# Nanobody mutants against a DUF3224 protein

The target was a DUF3224 domain-containing protein from Geodermatophilaceae. Its site consisted mostly of β-strands, with a few loop residues.

Target: MPQVEVPFEVTGWEPAPLELGEPGAVTFGRVGLRKTFSGPLTGTSVVSMTSAAVGEAPVGYVAVELVTGTLEGRTGSFVLQHTGVVDDGAPPPSGVVLPGTGTGELEGLRGTMTIAHGESGAVLTLDYDLP

Starting nanobody: QVQLVESGGGLVQAGGSLRLSCAASGRTSSIAVMAWFRRAPGKEREFVAAIQWSDGKTYYTDSVKGRFTISRDHAKNTVSLQMNSLRPEDTAVYYCAALSKDSARPGEFDSWGQGTRVTVSA

All structures and binding effects were model predictions, and experiments might show otherwise. Numbering ran sequentially along each chain, not by an antibody scheme. Swapped residues below are the binder's, and the residues they touched are the target's. Each mutant was made from and compared with the best design so far, the working design, and swaps were carried forward only where noted.

1. CDR3 received leucine in place of Ala104, which touched His117, and phenylalanine in place of Glu108, which touched Pro58. The pair was predicted to be beneficial and entered the working design. Leu104 reached Ile115, Ala116, His117 and Ala122, while Phe108 covered Ser51, Pro58 and Gly60. Larger hydrophobic side chains probably buried these mostly nonpolar patches better.

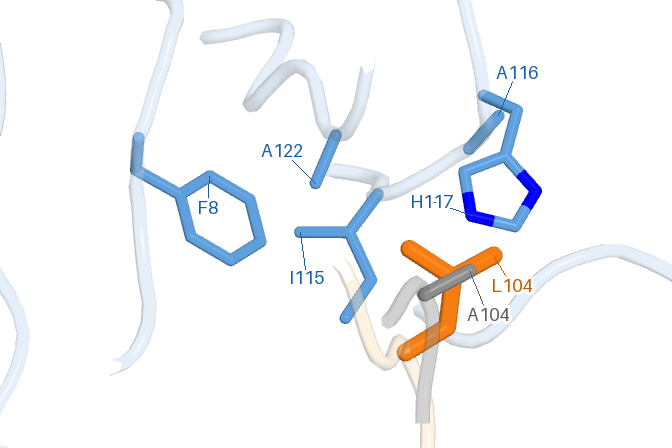
Leucine (orange) in place of Ala104 (gray), with target Ile115, His117 and Ala122 (blue). The close-ups each come from a single predicted structure, whose polar contacts are dashed; the discussion ignores those that don't recur across predictions.

2. Leucine went in place of Ala32, phenylalanine of Tyr59, asparagine of Ser103 and tyrosine of Arg105. Ala32 and Ser103 had grazed Val10, Tyr59 lay against Glu14 and Pro15, and Arg105 against Val86. Expected to be a stronger binder, this mutant became the working design. Tyr105 met Tyr61, Gly84, Val86 and Pro93, Leu32 met Val10 and Thr11, and Phe59 added Trp13; Asn103 stayed peripheral. Broader packing likely helped, though no swap was isolated.

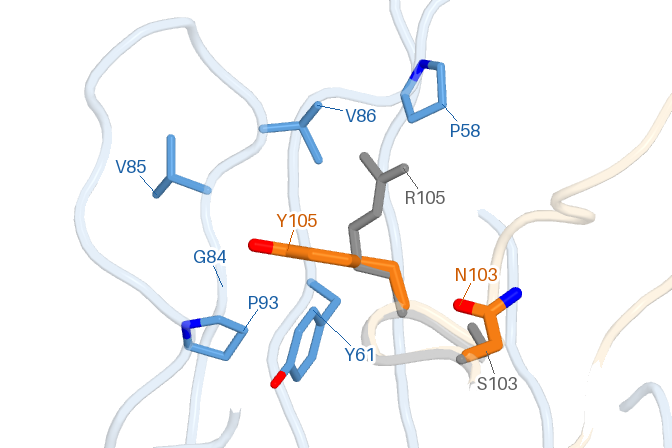
Tyrosine in place of Arg105 and asparagine of Ser103, with target Tyr61, Val86 and Pro93.

3. This mutant had serine in place of Leu32, leucine of Asp102, asparagine of Pro106 and aspartate of Phe108. The originals touched Val10, Gly121, Leu33 and Pro58, respectively. The set was predicted to be strongly deleterious. No reliable pose emerged, perhaps because three nonpolar contact residues became polar.

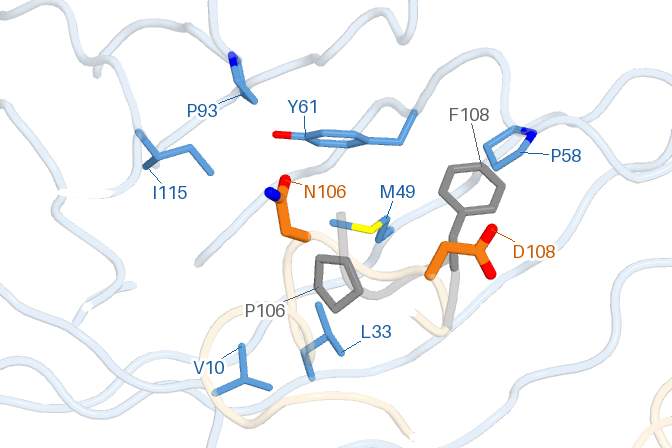
Asparagine in place of Pro106 and aspartate of Phe108, overlaid on the earlier pose with target Leu33, Met49 and Pro58.

4. Asparagines went in place of Leu32 and Gln52, tyrosine of Phe59 and aspartate of Pro106. Leu32 had touched Val10, both CDR2 residues Trp13, and Pro106 Leu33 and Met49. A much weaker binder was expected. Asp106 gained a salt bridge to Lys35 and a hydrogen bond to His117, but binder Lys101 lost its backbone bond to Val10. The new polar links apparently could not offset the losses.

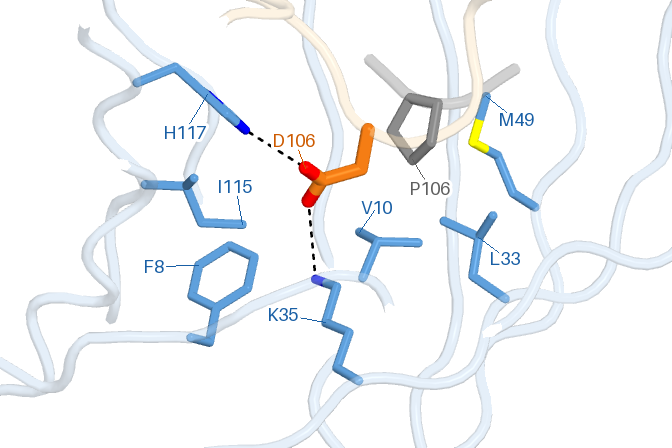
Aspartate in place of Pro106, with target Leu33, Lys35, Met49 and His117.

5. The asparagines were tried by themselves, in place of Leu32, which lay on Val10 and Thr11, and Gln52, which hydrogen-bonded to the Trp13 backbone. They were predicted to be highly deleterious. Asn52 kept that bond, but Asn32 only grazed Val10, and binder Lys101 lost its hold on Glu9 and Val10. The pair probably loosened the fit along this strand.

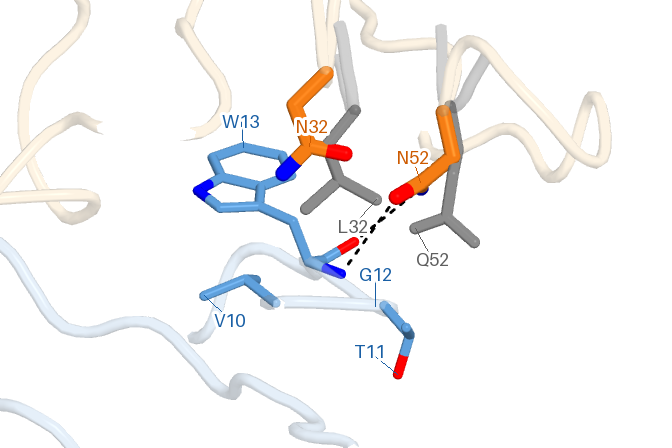
Asparagines in place of Leu32 and Gln52, with target Val10, Thr11 and Trp13.

6. Glycine went in place of Phe59, which covered Trp13 through Pro15, and histidine in place of Tyr105, which sat against Tyr61 and Val86. This was expected to be a far weaker binder. Its placement was uncertain; shrinking two aromatic contacts was a plausible cause.

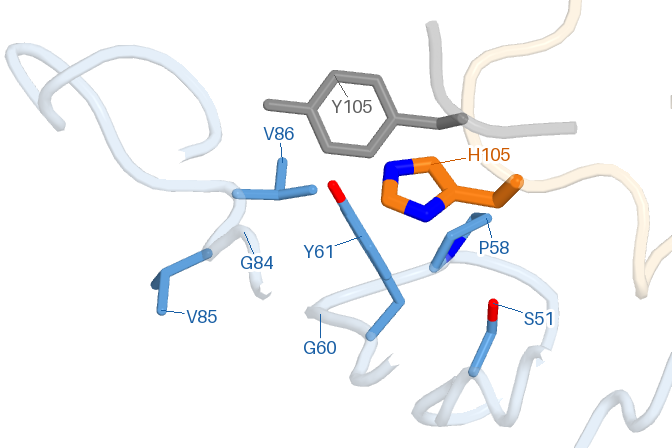
Histidine in place of Tyr105, with target Tyr61, Gly84 and Val86.

7. The swaps were isoleucine in place of Val33, asparagine of Gln52 and tyrosine of Phe59, all Trp13 contacts, plus threonine in place of Phe108, over Ser51 and Pro58. The prediction was strongly deleterious. Ile33 and Tyr59 still engaged Trp13, but Asn52 made no bond to it, and Thr108 retained only Pro58. Either loss could have contributed.

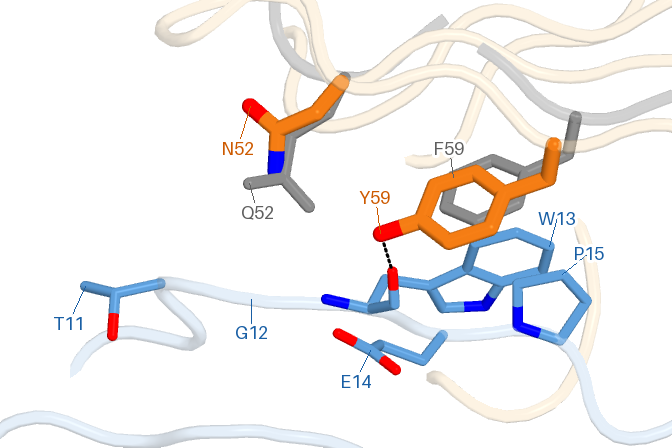
Tyrosine in place of Phe59 and asparagine of Gln52, with target Trp13, Glu14 and Pro15.

8. CDR3 took tyrosine in place of Lys101, threonine of Leu104, isoleucine of Pro106 and leucine of Phe108. Their respective partners had included Glu9, Ile115, Met49 and Pro58. Much weaker binding was expected. Without a dependable pose, contacts could not explain it, although proline may have been holding the loop in shape.

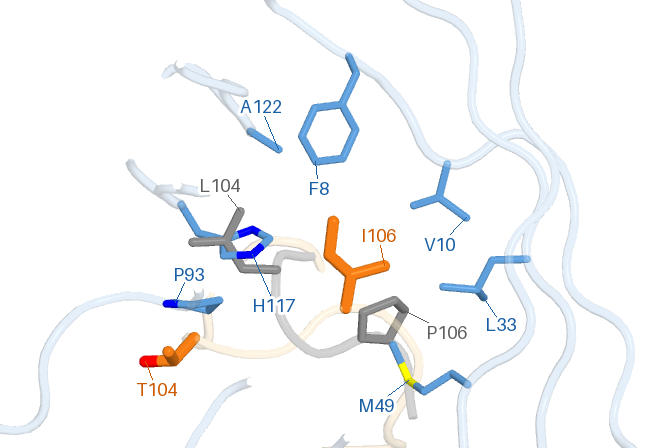
Isoleucine in place of Pro106 and threonine of Leu104, with target Leu33, Met49 and His117.

9. Serines went in place of Lys57, Asp102 and Asn103, and tryptophan in place of Tyr105. Lys57 had formed a salt bridge with Glu14, Asp102 a backbone bond with His117; Asn103 grazed Val10 and Tyr105 reached Gly84 and Pro93. Together the swaps were predicted to be very deleterious. Both polar links vanished, and Trp105 lay on Gly60, Tyr61 and Val86. The bigger ring seemingly did not compensate.

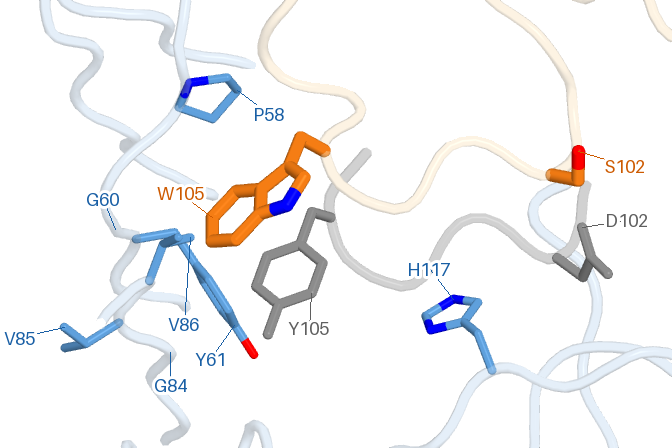
Tryptophan in place of Tyr105 and serine of Asp102, with target Tyr61, Val86 and His117.

10. Methionine stood in place of Val33, a CDR1 contact of Trp13, and asparagine in place of Tyr105, which spanned Tyr61 and Pro93. The mutant was expected to bind far more weakly. No trustworthy complex resulted; crowding at target Trp13 and loss of the tyrosine ring were both possible reasons.

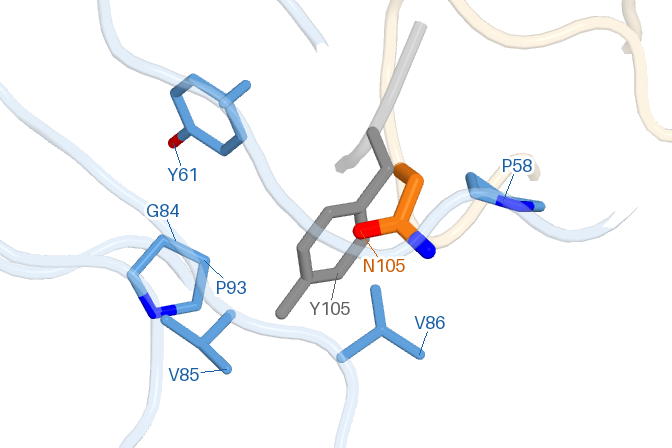
Asparagine in place of Tyr105, with target Tyr61, Val86 and Pro93.

11. This mutant carried tyrosine in place of Leu32, aspartate of Val33, glycine of Asp102 and asparagine of Phe108. These had touched Val10, Trp13, Gly121 and Pro58, respectively. The combination was predicted to be severely deleterious. The pose was unresolved, though a charge beside target Trp13 or a floppier CDR3 might have hurt.

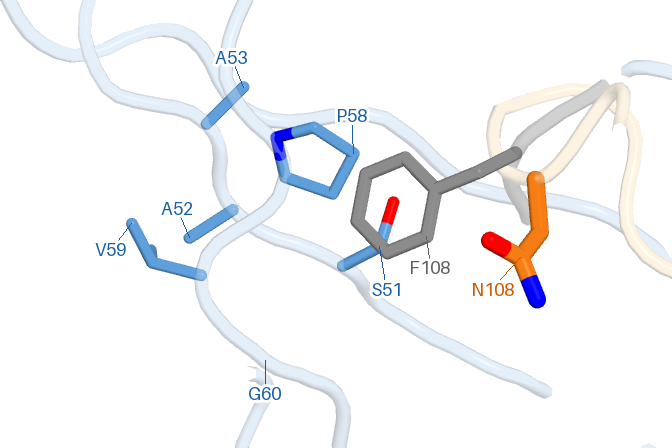
Asparagine in place of Phe108, overlaid on the earlier pose with target Ser51, Pro58 and Gly60.

12. Leucine went in place of Asp102, which rested on Gly121 and Ala122, and threonine in place of Phe108, which covered Ser51, Ala52, Pro58 and Gly60. The expectation was a much weaker binder. Leu102 kept only its backbone bond to His117, and Thr108 only Pro58. Lost packing at both spots was the likely cost.

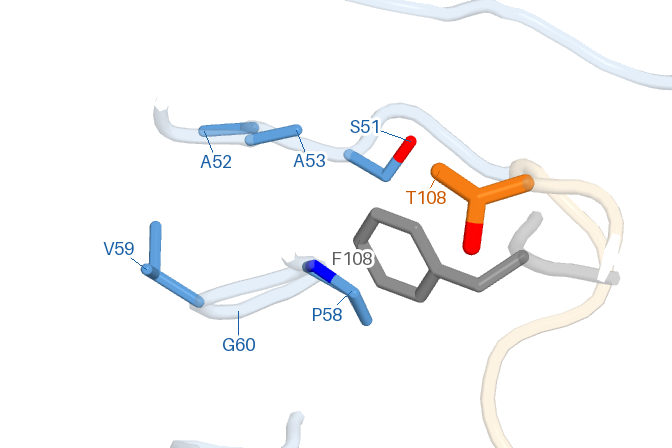
Threonine in place of Phe108, with target Ser51, Ala52, Pro58 and Gly60.

13. Threonine was put in place of Asp102, the partner of His117, and arginine back in place of Tyr105, on the patch around Val86. A large deleterious effect was predicted. Thr102 made no lasting contact, and Arg105 touched Val86 alone. Binder Gln52 also lost its Trp13 bond, suggesting a disturbance beyond CDR3.

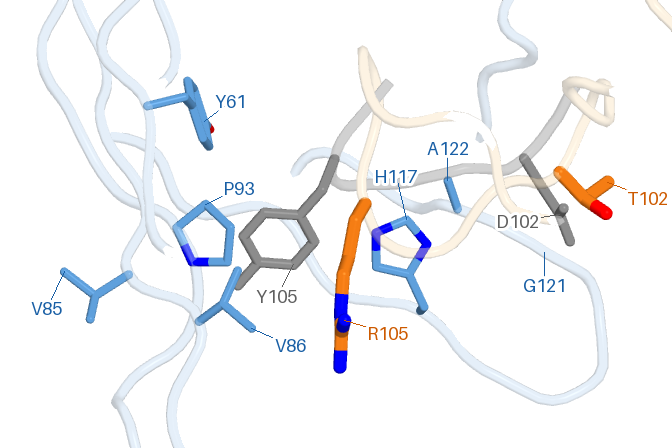
Arginine in place of Tyr105 and threonine of Asp102, with target Tyr61, Val86 and His117.

14. Aspartate went in place of Leu32, beside Val10 and Thr11, and methionine in place of Asp102, beside Gly121 and Ala122. Binding was expected to be far weaker. The nanobody could not be placed reliably; a carboxylate may have suited target Val10 poorly.

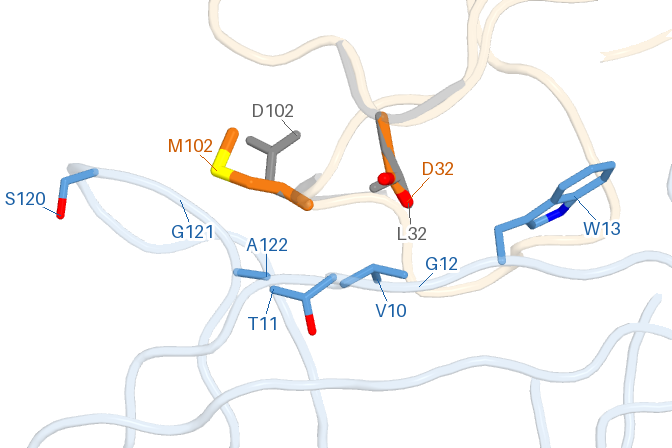
Methionine in place of Asp102 and aspartate of Leu32, overlaid on the earlier pose with target Val10, Thr11 and Gly121.

15. CDR3 received aspartate in place of Tyr105, which lay on Tyr61 and Val86, and leucine in place of Gly107, which skimmed Val31, Met49 and Ser51. This was predicted to be strongly deleterious. Leu107 pressed against those three plus Gly29 and Arg30, but Asp105 left the tyrosine's patch, and binder Leu104 lost Ile115. Losses along the loop apparently outweighed the added packing.

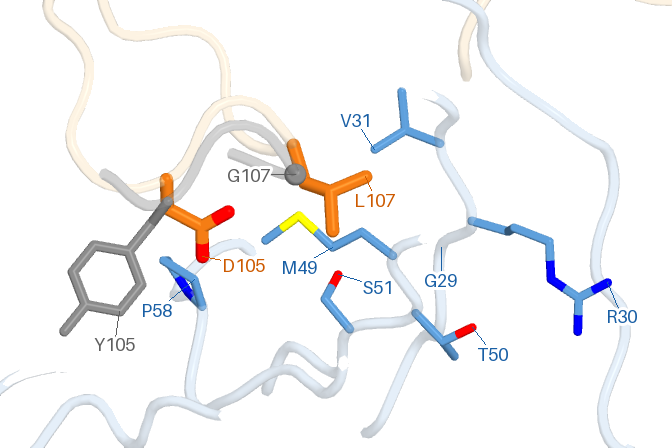
Leucine in place of Gly107 and aspartate of Tyr105, with target Val31, Met49 and Ser51.

16. Asparagine went in place of Leu32, tyrosine of Phe59, glutamate of Leu104 and aspartate of Pro106. The originals touched Val10, Trp13, Ile115 and Leu33, respectively. A far weaker binder was expected. The pose shifted: Asp106 paired with Lys35, but Glu104 kept only a backbone bond to His117, and binder Gln52 and Lys101 lost their hydrogen bonds. Two acids probably suited this nonpolar surface badly.

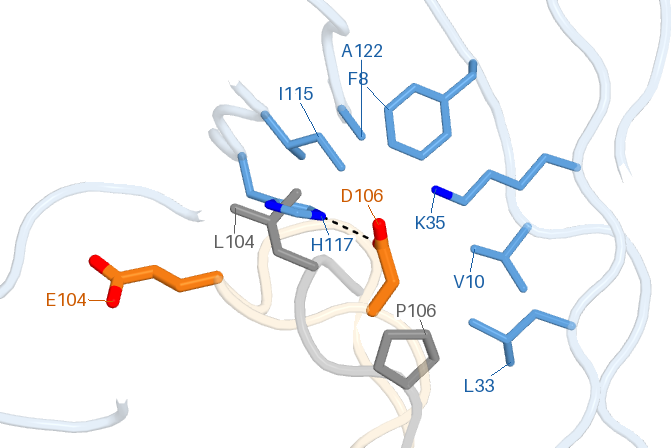
Aspartate in place of Pro106 and glutamate of Leu104, with target Lys35, Ile115 and His117.

17. Four starting residues returned: alanines in place of Leu32 and Leu104, tyrosine of Phe59 and glutamate of Phe108. The outgoing residues touched Thr11, Ile115, Trp13 and Ser51, respectively. The reversal was predicted to be highly deleterious. All those contacts disappeared, although Tyr59 hydrogen-bonded to Glu14. Binder Tyr105 seemed insufficient without the surrounding packing.

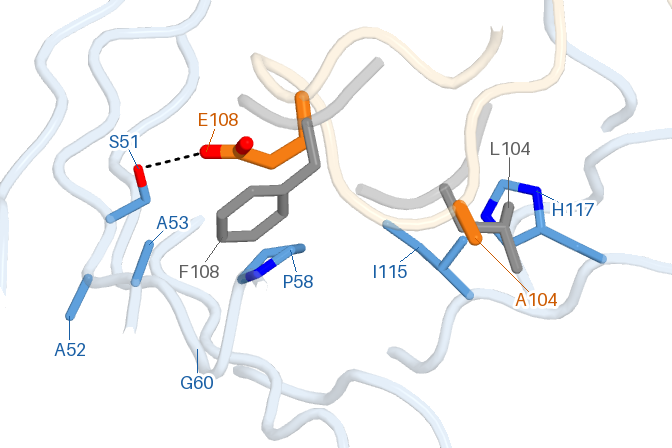
Alanine in place of Leu104 and glutamate of Phe108, with target Ser51, Pro58, Ile115 and His117.

18. Tryptophan went in place of Leu32, on Val10 and Thr11, and lysine in place of Pro106, on Leu33 and Met49. The mutant was expected to be a much weaker binder. No convincing pose was found; excess bulk in CDR1 or a charge against nonpolar residues may have interfered.

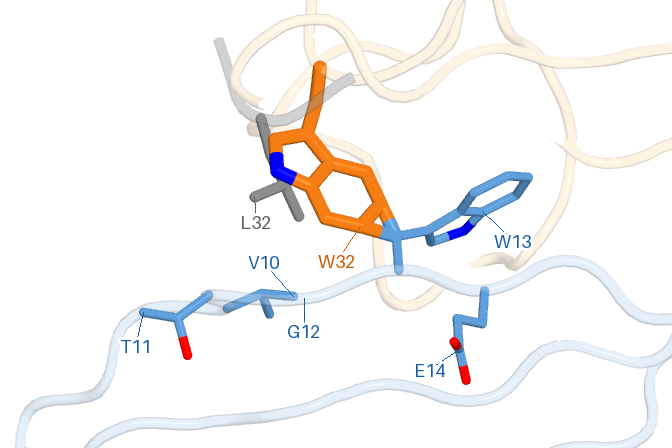
Tryptophan in place of Leu32, with target Val10, Thr11 and Trp13.

The best design was mutant 2, carrying Leu32, Phe59, Asn103, Leu104, Tyr105 and Phe108. It was expected to be a far stronger binder than the start, with moderate confidence in its modelled interface.

Final nanobody: QVQLVESGGGLVQAGGSLRLSCAASGRTSSILVMAWFRRAPGKEREFVAAIQWSDGKTFYTDSVKGRFTISRDHAKNTVSLQMNSLRPEDTAVYYCAALSKDNLYPGFFDSWGQGTRVTVSA

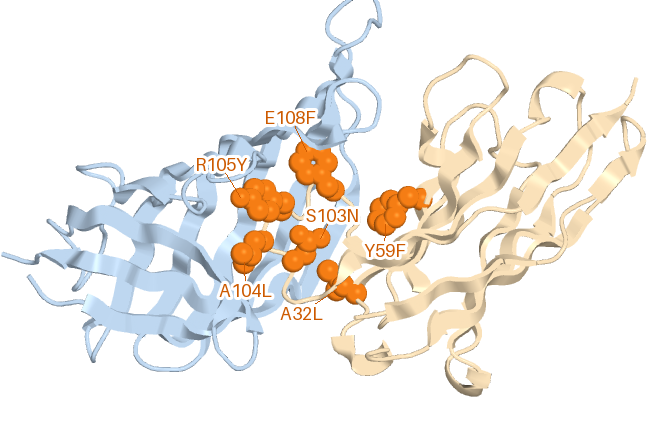
The final complex, with the target pale blue, the binder pale orange and the changed side chains as orange spheres.

The predictions favored a CDR3 with broad nonpolar contacts: Leu104 on target Ile115 and Ala122, Tyr105 on Tyr61 and Val86, Pro106 on Leu33 and Met49, and Phe108 on Ser51 through Ala52 and Pro58. They also favored binder Leu32 against target Val10, and hydrophobic binder residues Val33, Phe59, Leu99 and Phe109 around target Trp13. Hydrogen bonds from binder Gln52, Lys101 and Asp102 to target Trp13, Val10 and His117 accompanied this packing, as did salt bridges to target Glu14 and Glu56. Mutants that made the nonpolar contacts smaller, polar or charged, or replaced binder Asp102 or Pro106, were disfavored even when they gained a salt bridge. Because swaps always came in groups, each position's preference remained an inference.